# Changing a minibinder against ThiS, step by step

The target was the sulfur carrier protein ThiS from Bacteroidota.

Target sequence: MNVIVNNKTVELPDAAGINALLAQLNITSPQGIAIAINEQVLPKSEWESCTLKNNDAVLLIRATQGG

Starting binder sequence: SEEEEEEGGGNLITEIEVESFEQNSENELTITLRLTDDKGREAFVRYTYDIKTEKFRVTKIEMKGLKLSPKNLREALRAAKVFIKAYLLELKNQ

This is the structural model for those sequences.
């Protein structure tokens, strides 16, 4: 399936969760990351139970880490 | 000098990062976003957020090679809202 992350199409396994998305993006640390799906904020406490759907619009924001 | 801004529809924002985030008063947060397009051009947008009214205001825009269209500014605001909402929700869970 495909999702749209920050205006880019990202291919994921069917029924992928947030961890699969982060792995696909080579993001190894969840620190300082905020996620919204279809304009709804997804709190970190809900990341493990979230299942993405085809054509979900994902907004991913990360805080800049100094050095 | 500014050049080549109309080259190939180059205002596609592909990265949004929080440059700084702080509380500047009891009821006001400040967030500065760094926006990067698909050509590596950057701009910064700073917002203040009033915790009581839940409203955002743009307080500074700095275009470092990336010219922000009205659509880009809406994208930036959406990102600021998402980050601050996520931050506030995380505080409640702690």
């Amino acid at each position: 399936m495909n999702v749209i992350v920050n205006n880019k199409t990202v291919e994921l396994p069917d029924a992928a969760g947030i961890n699969a998305l982060l792995a696909q993006l080579n993001i190894t640390s969840p620190q300082g990351i905020a996620i919204a799906i279809n304009e709804q904020v997804l709190p970190k406490s809900e990341w493990e139970s979230c299942t993405l759907k085809n054509n979900d619009a994902v907004l991913l924001i990360r805080a800049t880490q100094g050095g | 000098s500014e050049e080549e801004e109309e080259e190939g529809g180059g205002n596609l924002i592909t990265e949004i990062e929080v440059e700084s985030f702080e509380q500047n008063s009891e009821n006001e947060l400040t967030i500065t976003l760094r926006l990067t397009d698909d050509k590596g051009r950057e701009a910064f947008v700073r917002y203040t957020y009033d915790i009581k009214t839940e409203k955002f205001r743009v307080t500074k825009i700095e275009m470092k090679g990336l010219k922000l269209s009205p659509k880009n500014l809406r994208e930036a605001l959406r990102a600021a809202k998402v980050f601050i909402k996520a931050y506030l929700l995380e505080l409640k869970n702690q």

All structures and binding outcomes here were predicted by computation, and none has been measured.

## Step 1: p.Arg78Met

With p.Arg78Met, in the binder's first helix, the design ranked higher than the start. Arginine had formed a salt bridge with target Glu39 and lain against target Leu59, whereas methionine kept only a contact with Glu39. An uncharged side chain may sit more comfortably near that leucine, though the contacts alone did not explain the gain. This became the running best.

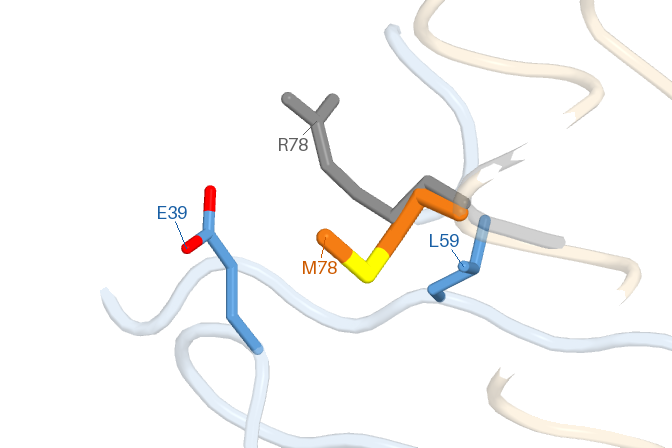
The p.Arg78Met change beside target Glu39 and Leu59, with the old side chain gray, the new one orange and target residues blue. Only one of the repeated predictions is pictured each time, with dashes for its possible hydrogen bonds; the text counts only contacts that most of the models share.

## Step 2: p.Glu15Asn

In the binder's first strand, p.Glu15Asn left the ranking about level with the running best. Glutamate had no consistent partner on the target, and the shorter, neutral asparagine only grazed target Asn6. The change was not kept.

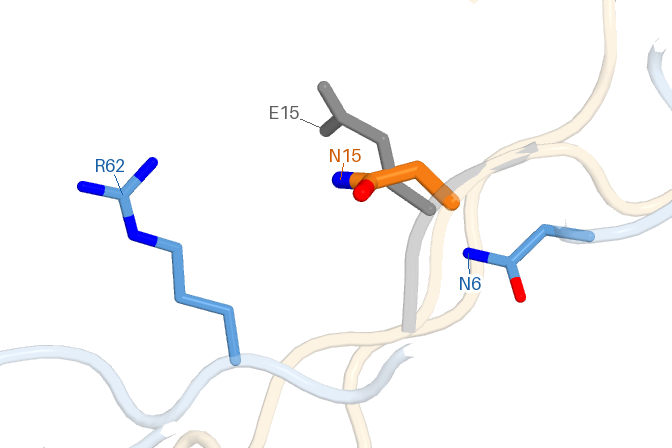
The p.Glu15Asn change with target Asn6 and Arg62.

## Step 3: p.Ala80Gly

The helix change p.Ala80Gly ranked lower and was dropped. Neither residue made steady contact with the target, but their neighbors shifted: binder Met78 lost target Glu39, while binder Ala79 and Ala86 gained target Leu59 and Ala34, respectively. Glycine favors a helix much less than alanine does, so it may have loosened this part of the binding surface.

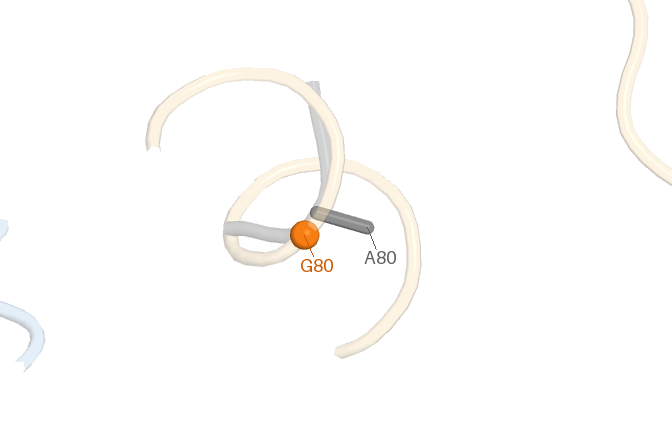
The p.Ala80Gly change, with no target residue close enough to draw.

## Step 4: p.Glu15Asp

Shortening the binder's strand residue with p.Glu15Asp made little difference to the ranking. Aspartate formed a salt bridge with target Arg62 that glutamate had not, but such a pair may earn little when it competes with water. Glu15 stayed.

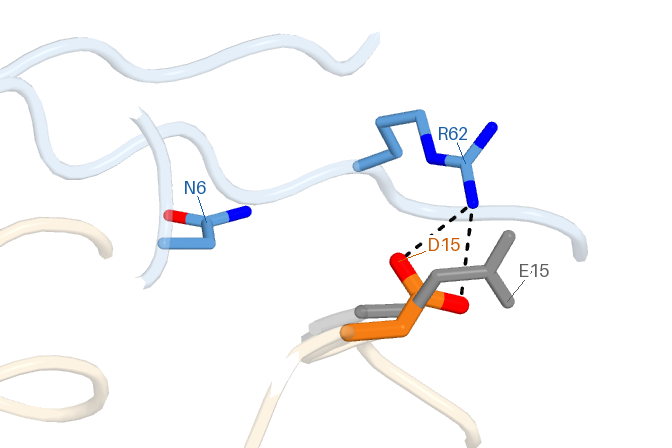
The p.Glu15Asp change with target Asn6 and Arg62.

## Step 5: p.Glu90Asp

Late in the binder's first helix, p.Glu90Asp ranked about the same as the running best. Both acids formed a salt bridge with target Lys44, whose long, flexible side chain could presumably meet either. Glutamate was retained.

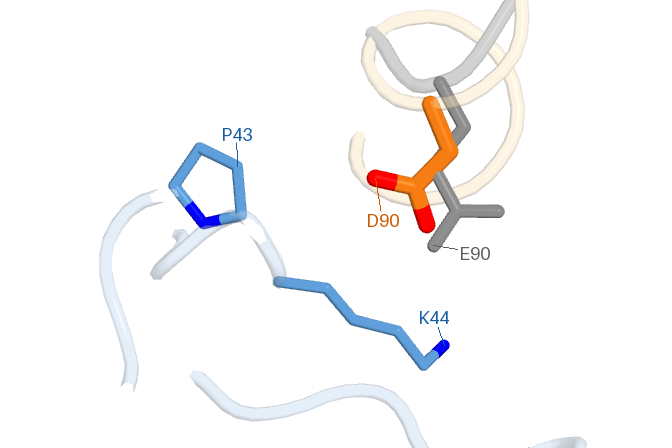
The p.Glu90Asp change with target Pro43 and Lys44.

## Step 6: p.Thr14His

The ranking held steady with p.Thr14His, in the binder's first strand. Histidine rested against target Lys8 as threonine had, so the ring found no new partner. It was not carried forward.

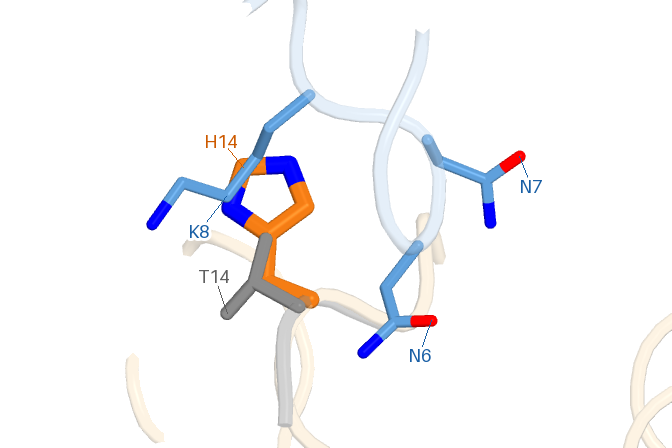
The p.Thr14His change with target Asn6, Asn7 and Lys8.

## Step 7: p.Glu90Pro

The design carrying p.Glu90Pro ranked lower. The salt bridge from binder Glu90 to target Lys44 disappeared, and proline made no steady contact in its place. Since aspartate had been tolerated, the lost charge was a plausible cause, but proline also lacks the backbone NH that a helix needs, and the effects could not be separated. Glu90 remained.

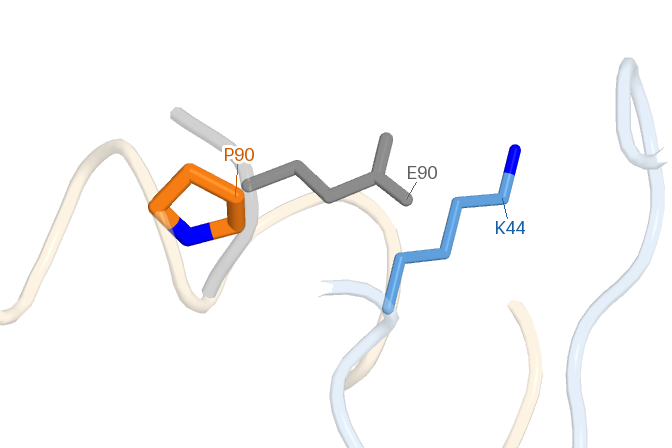
The p.Glu90Pro change with target Lys44.

## Step 8: p.Val82Leu

Enlarging a binder helix residue with p.Val82Leu ranked far lower. Valine had nestled among target Ala36, Val41, Leu59 and Ile61, a hydrophobic patch. Leucine kept these and also reached target Ala34 and Ile35, and binder Glu17 gained target Thr64. However, binder Ile16 lost target Ile61, and binder Phe83 lost both Ala34 and Ile61. The longer side chain probably propped the surfaces apart, displacing its neighbors. Valine stayed.

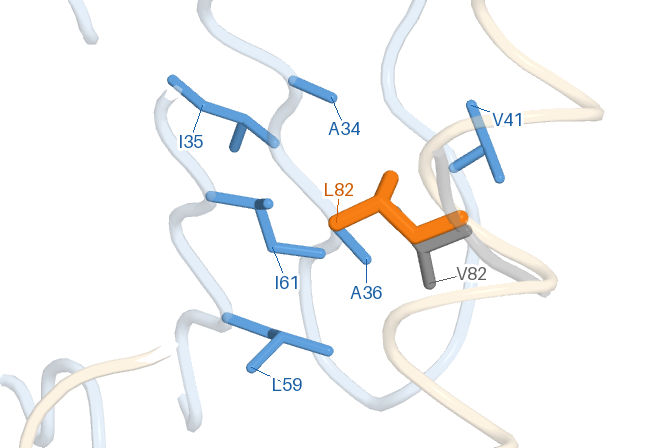
The p.Val82Leu change among target Ala34, Ile35, Ala36, Val41, Leu59 and Ile61.

## Step 9: p.Glu19Lys

Reversing a charge in the binder's first strand with p.Glu19Lys had no clear effect on the ranking. Neither side chain engaged the target consistently, which suggested that charge mattered little here. The running best was unchanged.

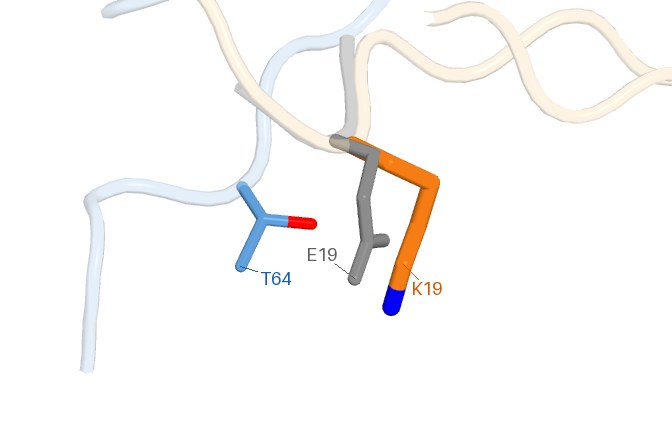
The p.Glu19Lys change with target Thr64.

## Step 10: p.Leu12Gln

In the loop before that strand, p.Leu12Gln ranked on a par with the running best. Binder Leu12 had leaned against target Asn7, while glutamine merely brushed it, so this side-chain contact seemed dispensable. The change was not adopted.

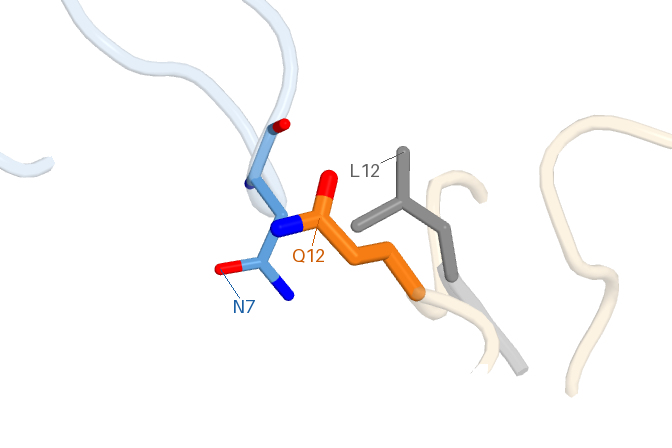
The p.Leu12Gln change with target Asn7.

## Step 11: p.Glu19Gln

Neutralizing binder Glu19 with p.Glu19Gln left the ranking essentially where it was. Like glutamate and lysine, glutamine found no lasting target contact from this strand position. Glutamate was kept.

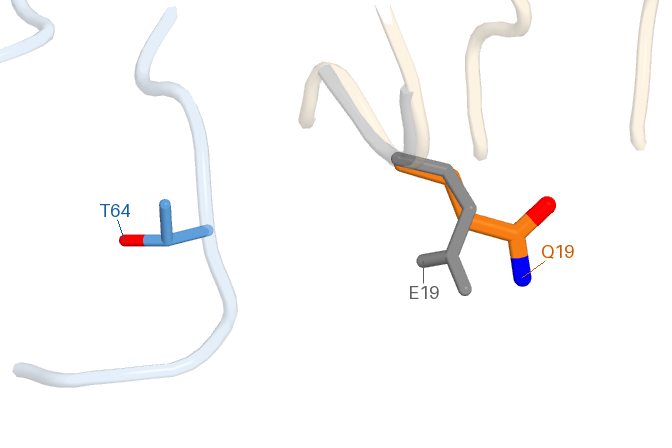
The p.Glu19Gln change with target Thr64.

## Step 12: p.Asn93Gln

Near the binder's C-terminus, p.Asn93Gln ranked much the same. Asparagine had only just reached target Ser45, and the longer glutamine formed a hydrogen bond with it. At the end of a helix, that bond may simply have replaced one to water. Asn93 remained.

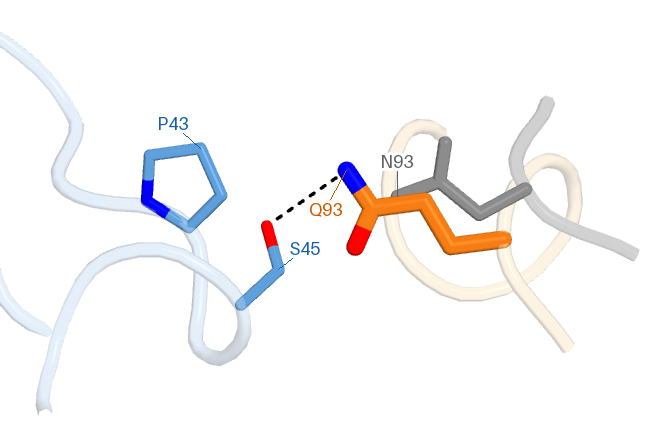
The p.Asn93Gln change with target Pro43 and Ser45.

## Step 13: p.Met78Tyr

Placing a ring in the binder helix with p.Met78Tyr ranked level with the running best. Tyrosine kept methionine's contact with target Glu39 and added target Leu59, but binder Ile16 lost target Ile61, perhaps offsetting the gain. Both uncharged residues thus appeared to suit the site better than arginine. Methionine stayed.

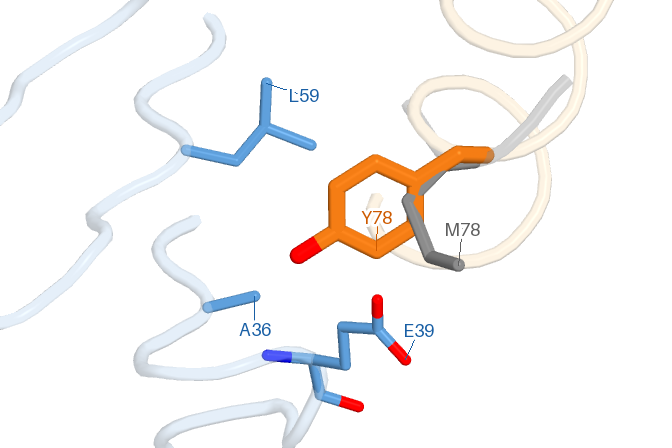
The p.Met78Tyr change with target Ala36, Glu39 and Leu59.

## Step 14: p.Ile13Tyr

With the binder loop change p.Ile13Tyr, the design ranked far lower. The backbone hydrogen bond to target Asn7 survived, and the ring added contact with target Asn6. Elsewhere, binder Glu75 lost its hydrogen bond to Asn7, binder Ile16 lost target Ile61, and binder Val82 traded target Leu59 for Ala34, while binder Glu17 gained target Thr64. Such scattered shifts suggested that the bulky ring had altered how the binder sat. Isoleucine was retained.

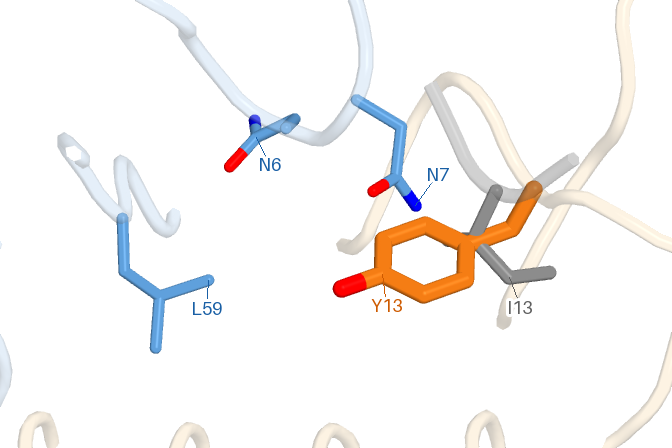
The p.Ile13Tyr change with target Asn6, Asn7 and Leu59.

## Step 15: p.Val18Ala

Trimming the binder's first strand with p.Val18Ala ranked higher. In the running best, valine had touched target Ala63 and shared a backbone hydrogen bond with target Arg62. Alanine kept both and also paired with the backbone of target Thr64, a bond seen in the starting design too. The smaller side chain probably let the strands lie together more readily. The new running best carried Met78 and Ala18.

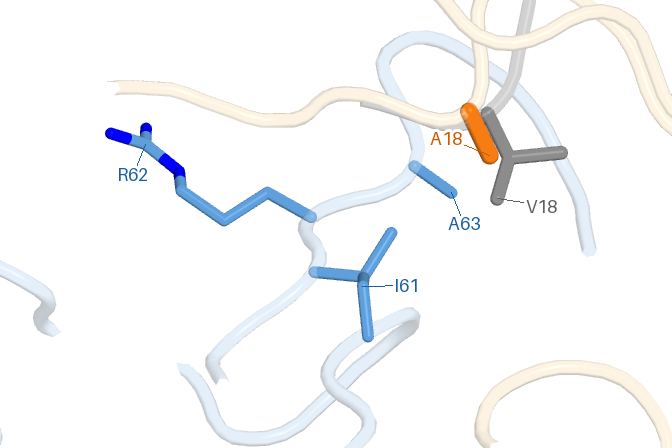
The p.Val18Ala change with target Ile61, Arg62 and Ala63.

## Step 16: p.Tyr87Leu

In the binder helix, p.Tyr87Leu ranked lower and was discarded. Neither residue held a steady target contact, yet binder Phe83, one turn away, lost target Ala34. The tyrosine ring may have helped to position that phenylalanine.

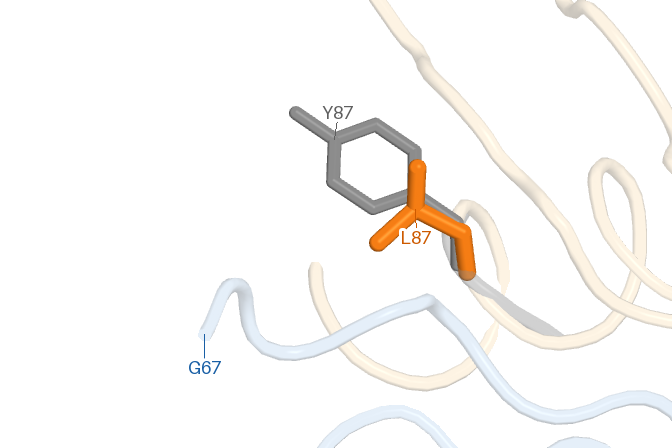
The p.Tyr87Leu change with target Gly67.

## Step 17: p.Phe56Leu

The ranking scarcely moved with p.Phe56Leu, in the binder's fourth strand. Both residues lay away from the target, and leucine preserved the site's hydrophobic character. The change was not kept.

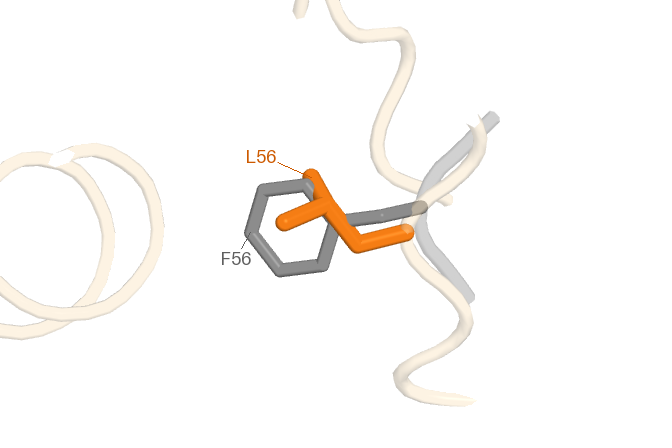
The p.Phe56Leu change, with no target residue near enough to show.

## Step 18: p.Phe83Tyr

Adding a hydroxyl to the binder helix with p.Phe83Tyr gave a similar ranking. Phenylalanine had covered target Ala34, Ile61 and Ala63. Tyrosine kept Ala34 and Ile61, which apparently sufficed, although both it and binder Ala18 lost Ala63. Phenylalanine stayed.

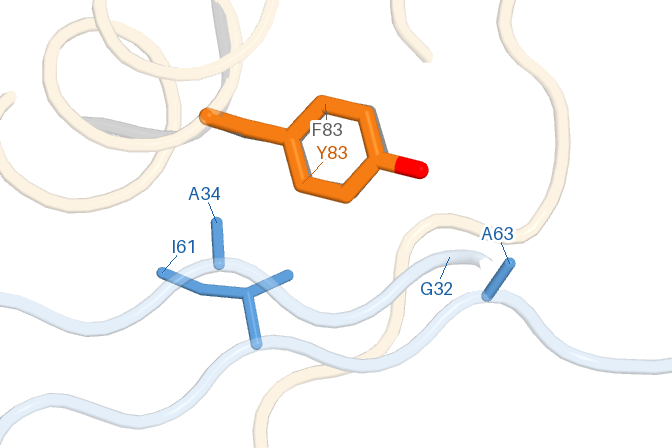
The p.Phe83Tyr change with target Gly32, Ala34, Ile61 and Ala63.

## Step 19: p.Phe21Leu

In the binder's first strand, p.Phe21Leu ranked neither clearly higher nor lower. Neither residue had a regular target partner, and binder Ala18 again lost target Ala63 without evident cost. The change was not carried forward.

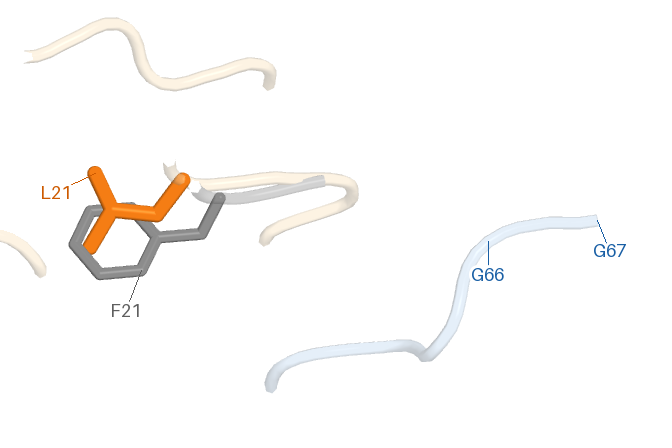
The p.Phe21Leu change with target Gly66 and Gly67.

## The final design

The best design overall combined p.Arg78Met and p.Val18Ala. It ranked far higher than the start, and its interface was predicted with confidence.

Final binder sequence: SEEEEEEGGGNLITEIEAESFEQNSENELTITLRLTDDKGREAFVRYTYDIKTEKFRVTKIEMKGLKLSPKNLREALMAAKVFIKAYLLELKNQ

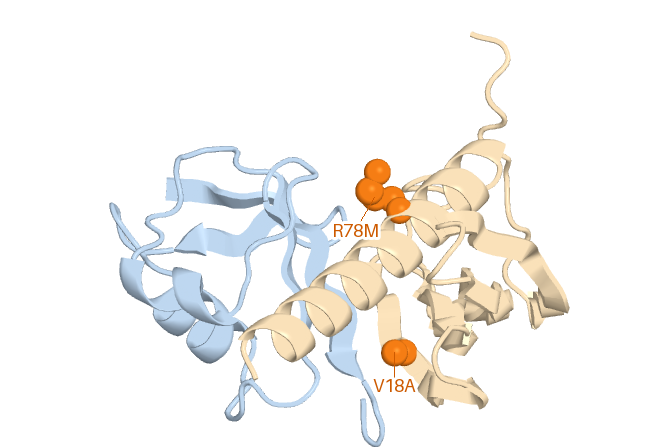
The final complex, with the target pale blue, the binder pale orange and the side chains that differ from the start as orange spheres.

## What ThiS wants from a binder

The predictions favored a strand paired with the target's backbone, beside a helix covering its hydrophobic patch. In the strand, binder Ile16 and Ala18 hydrogen-bonded to target Arg62, and Ala18 also to Thr64. Position 18 did better with a small side chain, while Ile16 supplied hydrophobic contact with target Ile61.

In the helix, binder Ala79, Val82 and Phe83 converged on that same Ile61. Position 82 favored compact valine against target Ala36, Val41 and Leu59, and position 83 accepted either phenylalanine or tyrosine. Uncharged methionine or tyrosine was preferred to arginine at position 78, although Met78 showed no steady contact in the final model. At the edges, either acid at binder position 90 paired with target Lys44, and binder Glu75 and the Ile13 backbone held target Asn7.

The predictions disfavored leucine at binder position 82, tyrosine at 13, glycine at 80, proline at 90 and leucine in place of Tyr87. New polar contacts from positions 15 and 93 brought no clear predicted benefit. Preserving the close fit of strand and helix appeared to matter more than adding contacts.